User: The target is ubiquitin-related modifier 1 homolog from Rhabditida: MGVLSLKLEFSGGAESLFDMQKEFDVQVPNDSGPLLISDLVRYININLIPDKSRSHLLVDKDGEGVRPGILVLVNDVDWEVLEGPKTVLEDGDTVSFISTLHGG

The starting binder is a nanobody: QLQLVESGGGLVQAGGSMRLSCAASGTLDIFIMGWHRQAPGKQRELVARIFDDLIRYDDSVKGRFTISRDNTKNTVYLQMNSLKVEDTAVYYCAALVLDPEVDYTSQYYWGQGTQVTVSS

In silico complex, binder last:
């Protein structure tokens, strides 16, 4: 139990929540057992999004996942192939959030 | 359908250079293109990938390999310098694309691989 060092990537417009910064190196507390993507999403919402009124652009209403239209990758693997919000993260992982909603 | 065609592999002396290319045909919205490699008896591992303007390299190749992408041709390149015998592997092109039929999902496509052999 300690912290995980993660790299976060935001693209496809998601970086607008973070003043156009696309990459973050973060140390996320891991005090209560395995860190899940849902835990990381809560961490991002609380600690990285400067304007909480805009959280809905990334985070769903329940705070456990992402809004529709966000692609989530763990080490470039789509979380849908893994365990989705319950995917366990490991030290050194890269987690990417990509906004994909575009007009067709 | 998406097809990936690698080229540029072969035999090279240690310390030499080689450039791989991978051309993608078919699908438009490719998010990630990159290279993985598989040495005999080992698992396939990431070498380098380009994701928008974000580039990642495996630590073993940093400073020696350079990935680049020509978006007008959906082509990715891997310039390999200062090659070592341990770089010997089959190199696979990979592309991650958005699935046009299923919301919020993506799919990887892989090339058939090109052999790179580094002799001492």
């Amino acid at each position: 139990m300690g912290v995980l060092s993660l790299k976060l990537e935001f693209s496809g417009g998601a970086e607008s929540l973070f003043d156009m910064q696309k990459e973050f190196d973060v140390q996320v507390p891991n005090d209560s057992g395995p860190l899940l993507i849902s835990d990381l999403v809560r961490y991002i919402n609380i600690n990285l999004i400067p304007d909480k009124s805009r959280s809905h652009l990334l985070v769903d209403k329940d705070g456990e996942g992402v809004r529709p239209g966000i692609l989530v990758l763990v080490n470039d693997v789509d979380w849908e192939v893994l365990e989705g919000p319950k995917t366990v993260l490991e030290d050194g992982d890269t987690v990417s959030f990509i906004s994909t909603l575009h007009g067709g | 359908q998406l097809q990936l065609v690698e080229s540029g592999g072969g035999l090279v002396q240690a310390g030499g250079s080689m450039r791989l290319s991978c051309a993608a045909s078919g699908t438009l919205d490719i998010f990630i293109m990159g290279w993985h490699r598989q040495a005999p008896g080992k698992q396939r591992e990431l070498v380098a990938r380009i994701f928008d303007d974000l580039i990642r390299y495996d630590d073993s190749v940093k400073g020696r390999f350079t990935i680049s992408r020509d978006n007008t041709k959906n082509t990715v390149y891997l310039q390999m310098n200062s090659l070592k015998v341990e770089d010997t592997a089959v190199y696979y092109c990979a592309a991650l694309v958005l699935d046009p039929e299923v919301d919020y999902t993506s799919q990887y496509y892989w090339g058939q691989g090109t052999q790179v052999t580094v002799s001492s």

Where do they meet?

Expert: On the target's strands and adjoining loops. A hydrophobic patch of Leu71, Leu73 and Ile98 lies among acidic Glu9, Asp76, Asp78 and Glu80, with Lys22 nearby. All three binder CDR loops take part. Numbering is sequential along each chain, without an antibody scheme. Every structure and outcome here is a computed prediction, not a laboratory measurement.

User: The first round makes two replacements, D29P in CDR1 and F51L in CDR2. Binder Asp29 has no steady contact, while Phe51 rests on target Glu9, Ser11, Ser96 and Ile98. Is the interaction likely to be reinforced?

Expert: Yes, likely greatly reinforced, so this becomes the incumbent, the design that further replacements build on. Leu51 touches just target Ser11 and Ile98, and Pro29 stays off the interface. Leucine may fit the strands more comfortably, or proline may stiffen CDR1; their effects cannot be separated.

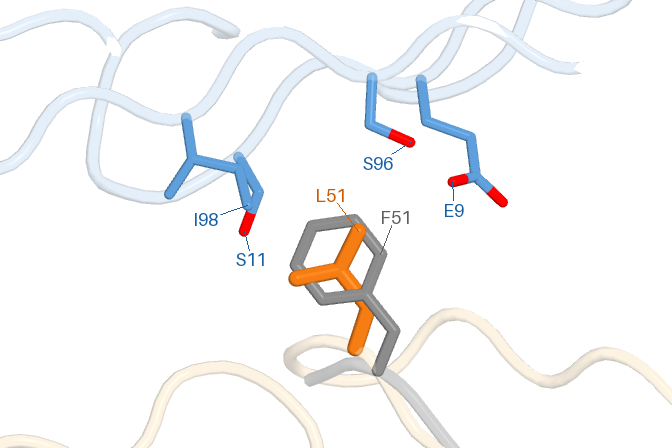
F51L beside target Glu9, Ser11, Ser96 and Ile98, with the old side chain gray, the new one orange and target residues blue. Dashes in these pictures mark polar contacts in a single prediction; the discussion ignores those that don't recur across predictions.

User: Next are F31Y, D53I and V97A. Binder Phe31 covers target Leu71, Ile98 and Thr100, Asp53 salt-bridges target Lys22, and CDR3's Val97 has no steady partner. Is binding preserved, improved or reduced?

Expert: Improved, in the prediction, and all three join the incumbent. Tyr31 keeps the same partners, Ile53 and binder Asp52 now lean on target Lys22, and Ala97 remains unengaged. With Asp52 already pairing with that lysine, a second acid may be dispensable, though no replacement earns the credit alone.

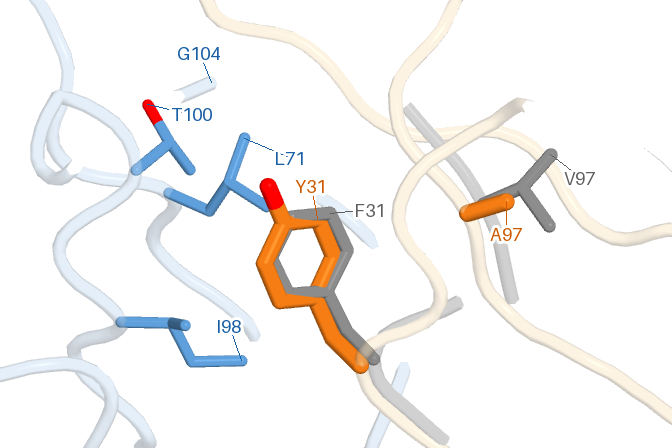
F31Y and V97A, with target Leu71, Ile98 and Thr100.

User: In CDR3, Ser106 touches target Leu71 and hydrogen-bonds to Asp78, while Tyr108 lies against target Asp76 and bonds to its backbone. Any binding penalty from S106M and Y108A?

Expert: Yes, a predicted penalty, so the incumbent stays. Met106 meets target Leu73 and Asp78, keeping only the backbone hydrogen bond, and Ala108 loses contact. The added hydrophobic packing apparently cannot repay the missing polar bonds.

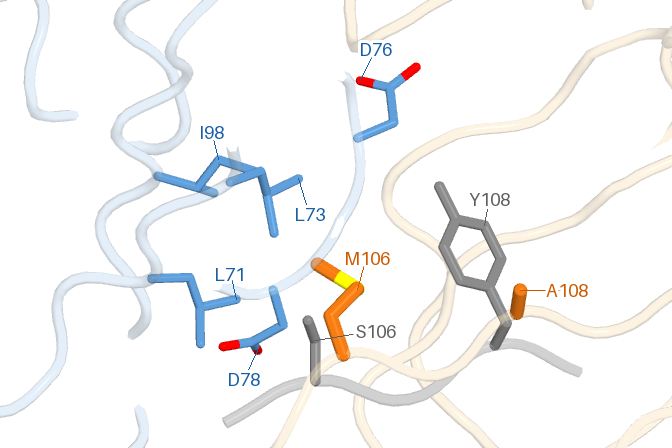
S106M and Y108A, with target Leu71, Leu73, Asp76 and Asp78.

User: Binder Arg56 salt-bridges target Asp76, and binder Tyr104 rests on the target's Pro68 and Gly69. Are R56Q and Y104E likely to reinforce the interaction?

Expert: No, they likely undermine it severely. Neither new residue holds a contact, and the binder shifts position. Removing a charge pair and an aromatic contact together probably loosens both CDR2 and CDR3.

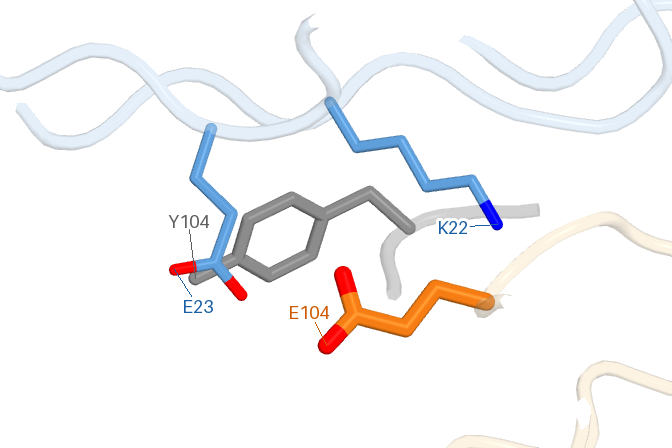
Y104E, with the old binder laid onto the new pose and target Lys22 and Glu23 drawn.

User: In CDR1, Pro29 has no steady partner and Ile32 touches target Asp76. Is binding preserved, improved or reduced following P29F and I32K?

Expert: Predicted binding is sharply reduced. Lysine might seem a natural partner for aspartate, but no reliable bound arrangement emerges, so contacts cannot explain the result.

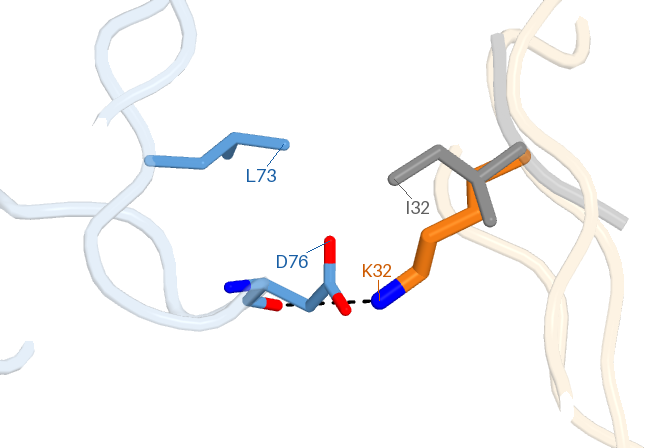
I32K, with target Leu73 and Asp76.

User: Binder Arg49 salt-bridges target Glu9 and Asp76, Asp52 pairs with target Lys22, and Thr105 touches target Glu80. Any penalty from R49H, D52S and T105K?

Expert: Yes, a large predicted one, and the binder cannot be placed with confidence. Histidine is shorter than arginine and mostly neutral, and serine is uncharged, so lost CDR2 salt bridges are a plausible cause.

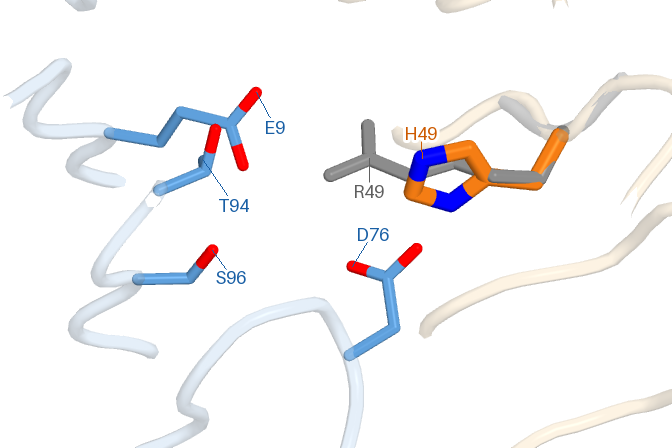
R49H laid onto the incumbent's pose, with target Glu9 and Asp76.

User: D52W, R56S and S106V replace side chains that bond to target Lys22, Asp76 and Asp78, respectively. Is the interaction likely to be reinforced?

Expert: No, likely badly undermined, with no dependable pose. The new side chains cannot form those salt bridges, and valine lacks serine's hydroxyl, which suggests too many polar anchors disappear at once.

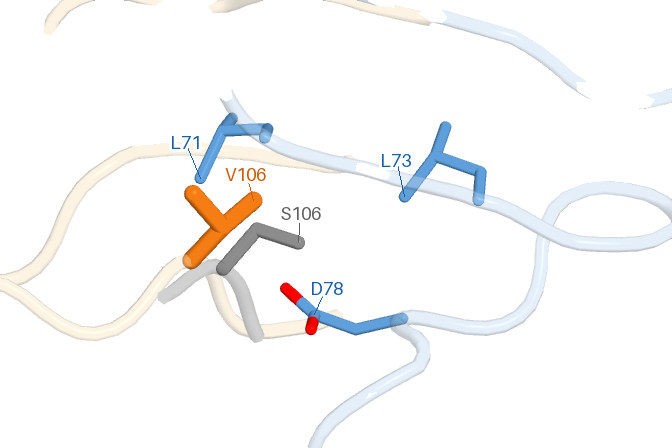
S106V laid onto the incumbent's pose, with target Leu71, Leu73 and Asp78.

User: R49S replaces the arginine bridging target Glu9 and Asp76, and T105D the threonine against target Glu80. Does binding hold, rise or fall?

Expert: It is expected to fall steeply, and the binder's placement is uncertain. Removing a positive charge and adding a negative one probably suits this acidic surface poorly.

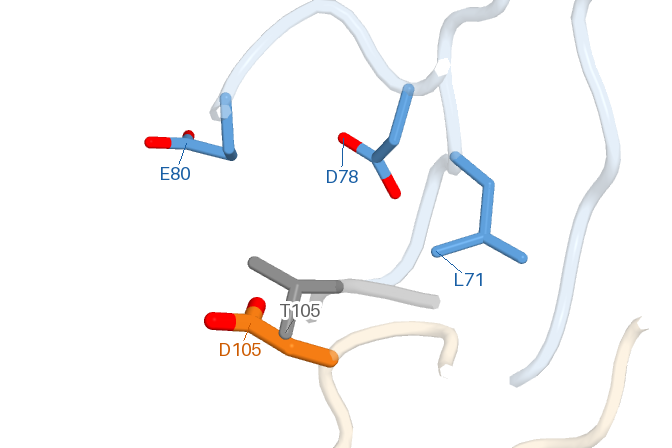
T105D laid onto the incumbent's pose, with target Asp78 and Glu80.

User: Binder Tyr31 covers target Leu71, Ile98 and Thr100, and binder Leu51 also touches Ile98. Any penalty from Y31L and L51F?

Expert: Yes, a heavy one is predicted. Leu31 retains only target Ile98, while Phe51 again spreads over target Glu9, Ser11, Ser96 and Ile98. Touching more residues need not mean fitting better: the ring seems useful at 31 and possibly crowded at 51, though neither change is isolated.

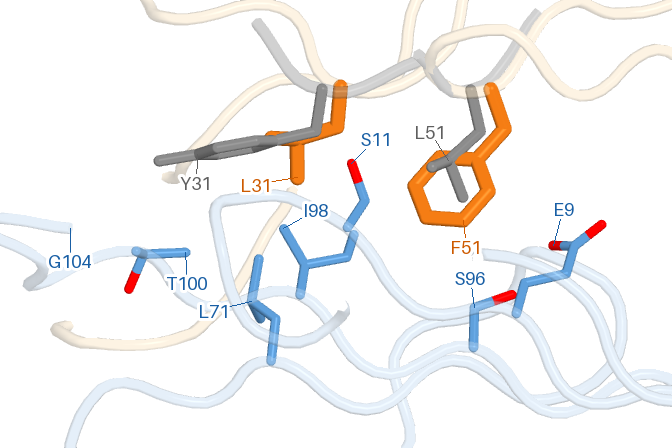
L51F and Y31L, with target Glu9, Leu71, Ile98 and Thr100.

User: Binder Asp52 pairs with target Lys22 near the like-charged Glu15, and Thr105 meets target Glu80. Are D52E and T105K likely to reinforce the interaction?

Expert: No, they likely leave it as is, and the incumbent stands. Glu52 keeps both charged neighbors, touches target Ser11 and bonds to the target's Gly12 backbone. Lys105 only grazes Glu80, and binder Tyr104 trades target Pro68 and Gly69 for His102. Gains and losses may cancel.

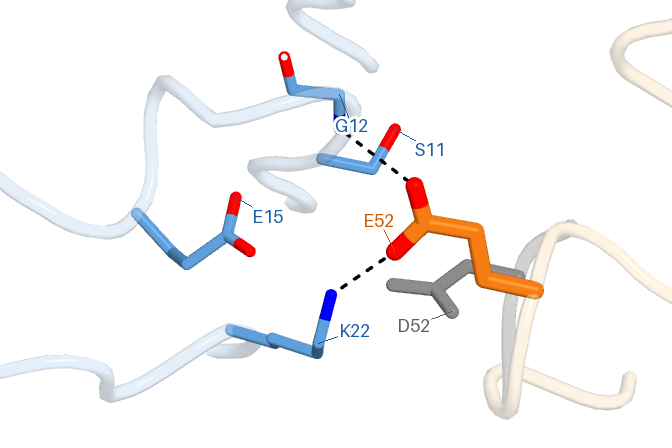
D52E, with target Ser11, Gly12, Glu15 and Lys22.

User: Binder Ile53 leans on target Lys22, Gln107 has no steady contact, and Tyr108 bonds to target Asp76's backbone. Is binding preserved, improved or reduced following I53E, Q107K and Y108R?

Expert: Preserved, as modelled, so none is carried forward. Glu53 salt-bridges Lys22, Lys107 stays unengaged, and Arg108 retains the bond to Asp76's backbone. These positions seem to accept different chemistry when the partners remain within reach.

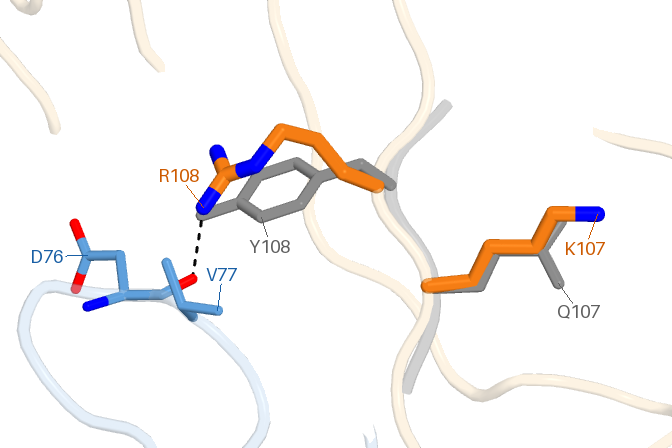
Y108R and Q107K, with target Asp76 and Val77.

User: Binder Asp52 pairs with target Lys22, Leu98 touches target Thr100, and Ser106 bonds to target Asp78. Any penalty from D52G, L98I and S106T?

Expert: Yes, a large computed penalty. Gly52 forfeits the salt bridge, and the new Ile98 loses contact. Thr106 keeps the side-chain bond to Asp78 but not the backbone one. Besides the lost charge, branching close to the backbone may distort CDR3.

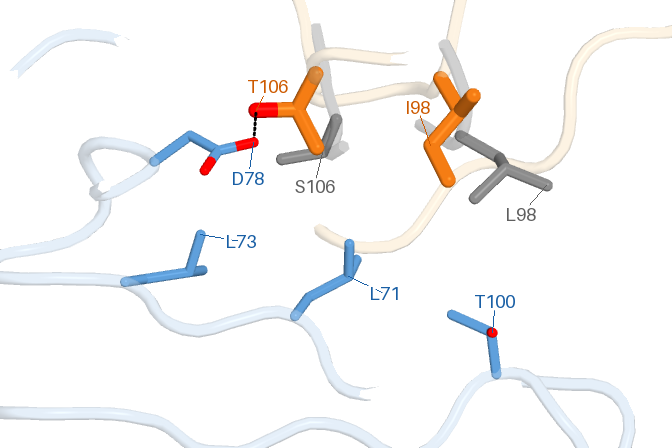
S106T and L98I, with target Leu71, Asp78 and Thr100.

User: Y31M replaces the ring over target Leu71, Ile98 and Thr100, while T105I and Y108N alter the partners of target Glu80 and Asp76. Is reinforcement likely?

Expert: No, the interaction is likely undermined. Met31 misses Thr100, and Asn108 merely brushes Asp76. Ile105 adds target Asp78, but a hydrophobic group against acids probably offers little compensation for the two tyrosines.

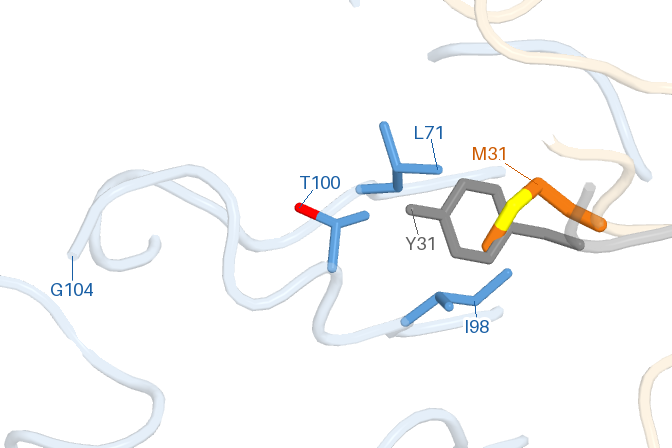
Y31M, with target Leu71, Ile98 and Thr100.

User: Binder Leu51 touches target Ile98, while Arg56 and Tyr108 both hold target Asp76. How does binding fare following L51I, R56H and Y108N?

Expert: It is greatly reduced in the prediction. Ile51 still meets Ile98, but His56 and Asn108 make no lasting contact. The shorter side chains probably cannot maintain the grip on Asp76.

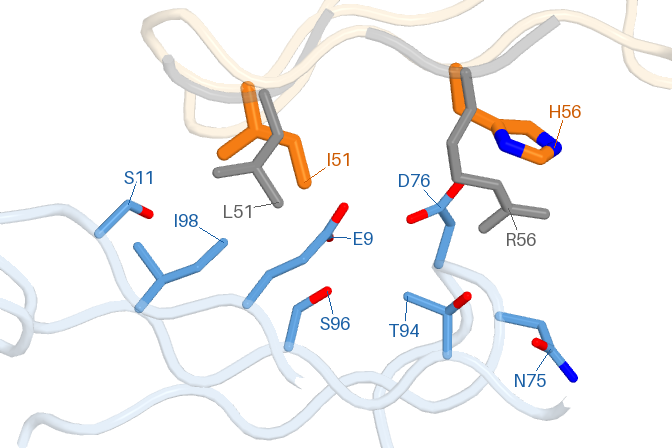
L51I and R56H, with target Asp76, Thr94 and Ile98.

User: Any penalty from Y31A and R56A, which replace the ring on the target's Leu71 patch and an arginine paired with its Asp76?

Expert: Yes, a severe one is expected, and no trustworthy pose emerges. Alanine's methyl group presumably substitutes for neither broad packing nor a salt bridge.

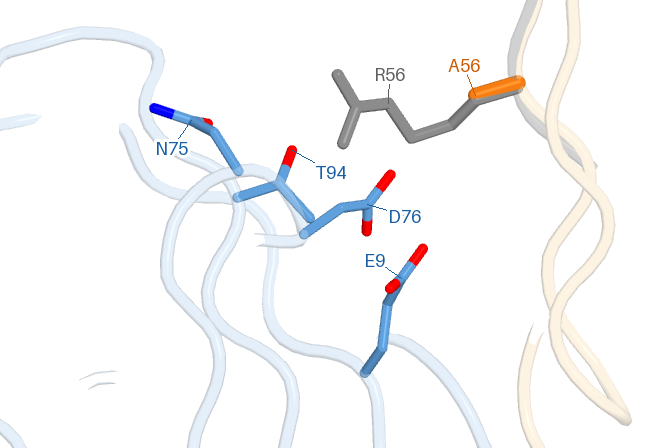
R56A laid onto the incumbent's pose, with target Asn75, Asp76 and Thr94.

User: Binder Arg49 holds target Glu9 and Asp76, Leu51 meets target Ile98, and Tyr104 covers target Pro68 and Gly69. Are R49N, L51Q and Y104S likely to reinforce the interaction?

Expert: No, they likely weaken it greatly. The complex is too uncertain to assign contacts, but neutral polar side chains plausibly sacrifice both charge pairing and hydrophobic burial.

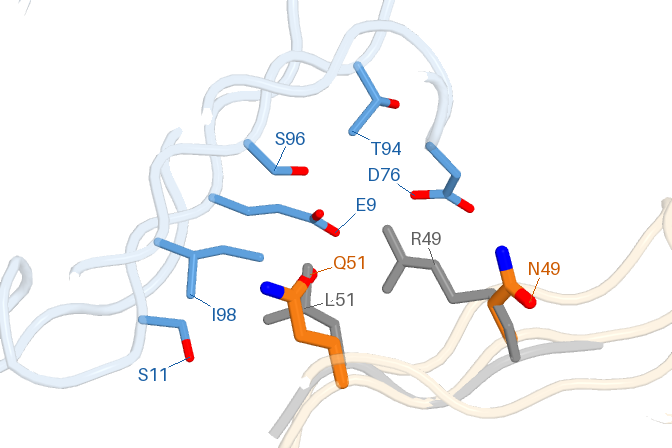
L51Q and R49N laid onto the incumbent's pose, with target Glu9, Asp76 and Ile98.

User: Binder Leu96 sits against target Leu73, and Tyr108 bonds to target Asp76. Is binding preserved, improved or reduced following L96F and Y108K?

Expert: Much reduced, as modelled. Phe96 touches target Leu73 and Asp78, Lys108 scarcely reaches Asp76, and binder Tyr104 and Thr105 lose their partners. The larger ring may push CDR3 aside, compounding the lost hydrogen bond.

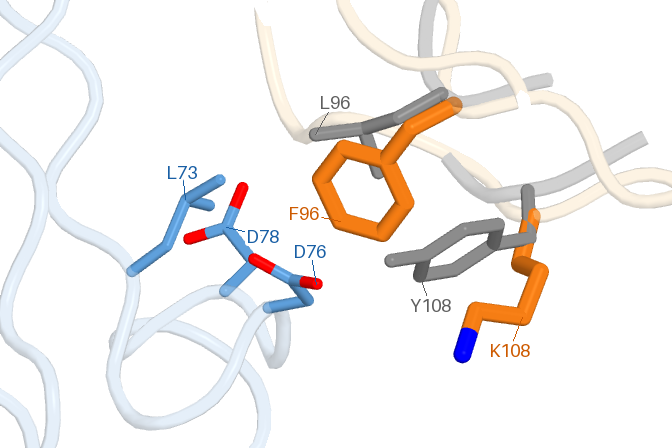
L96F and Y108K, with target Leu73, Asp76 and Asp78.

User: Binder Pro29 and Ala97 lack steady contacts, and Ile32 touches target Asp76. Any penalty from P29F, I32A and A97V?

Expert: Yes, a large predicted penalty, with no convincing placement. Both rounds replacing Pro29 and Ile32 end this way, suggesting that CDR1's shape or packing matters, although Val97 could contribute here.

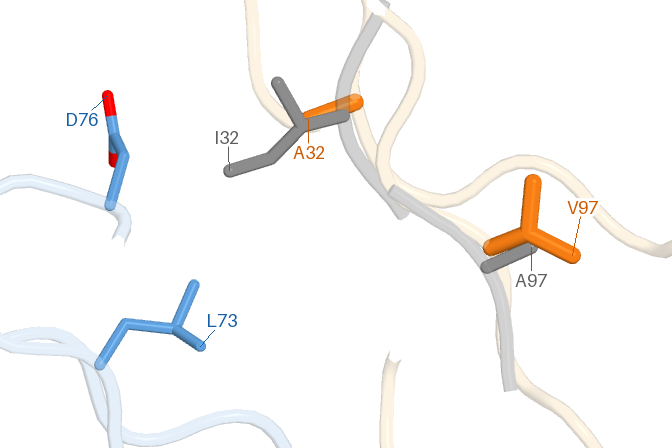
I32A and A97V, with target Leu73 and Asp76.

User: Which design ranks highest overall?

Expert: The second round's, carrying D29P, F31Y, F51L, D53I and V97A. It is predicted to bind far better than the start: QLQLVESGGGLVQAGGSMRLSCAASGTLPIYIMGWHRQAPGKQRELVARILDILIRYDDSVKGRFTISRDNTKNTVYLQMNSLKVEDTAVYYCAALALDPEVDYTSQYYWGQGTQVTVSS

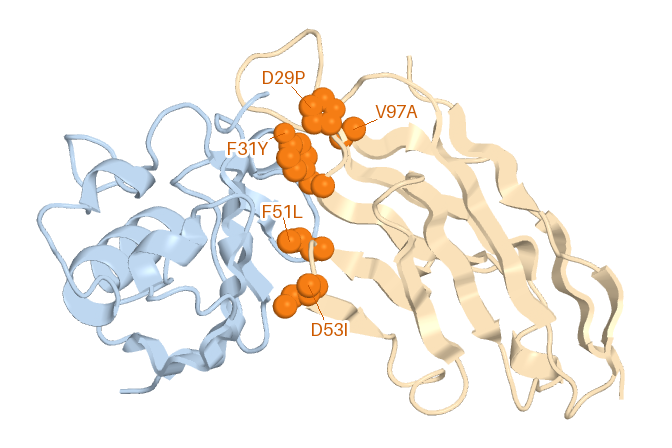
The whole final complex, target pale blue and binder pale orange, with side chains that differ from the start as orange spheres.

User: What does this target want from a binder?

Expert: Because the replacements come in groups, individual preferences are inferences. The predictions favor long, positive side chains at binder positions 49 and 56, where arginines engage target Asp76 and Arg49 also reaches Glu9. They favor an acid at 52 for target Lys22, while 53 accepts isoleucine or glutamate.

For packing, they favor the binder's aromatic Tyr31 and moderately sized Leu51 and Leu96 over the hydrophobic patch, with Pro29, Ile32, Leu98 and Tyr104 retained. In CDR3 they also favor a small serine at 106 bonding to target Asp78, and tyrosine or arginine at 108 reaching the backbone of target Asp76.

They argue against shortening the arginines at 49 and 56, adding negative charge beside the target's acids, or putting bulky rings at 51 and 96 merely to touch more of the surface.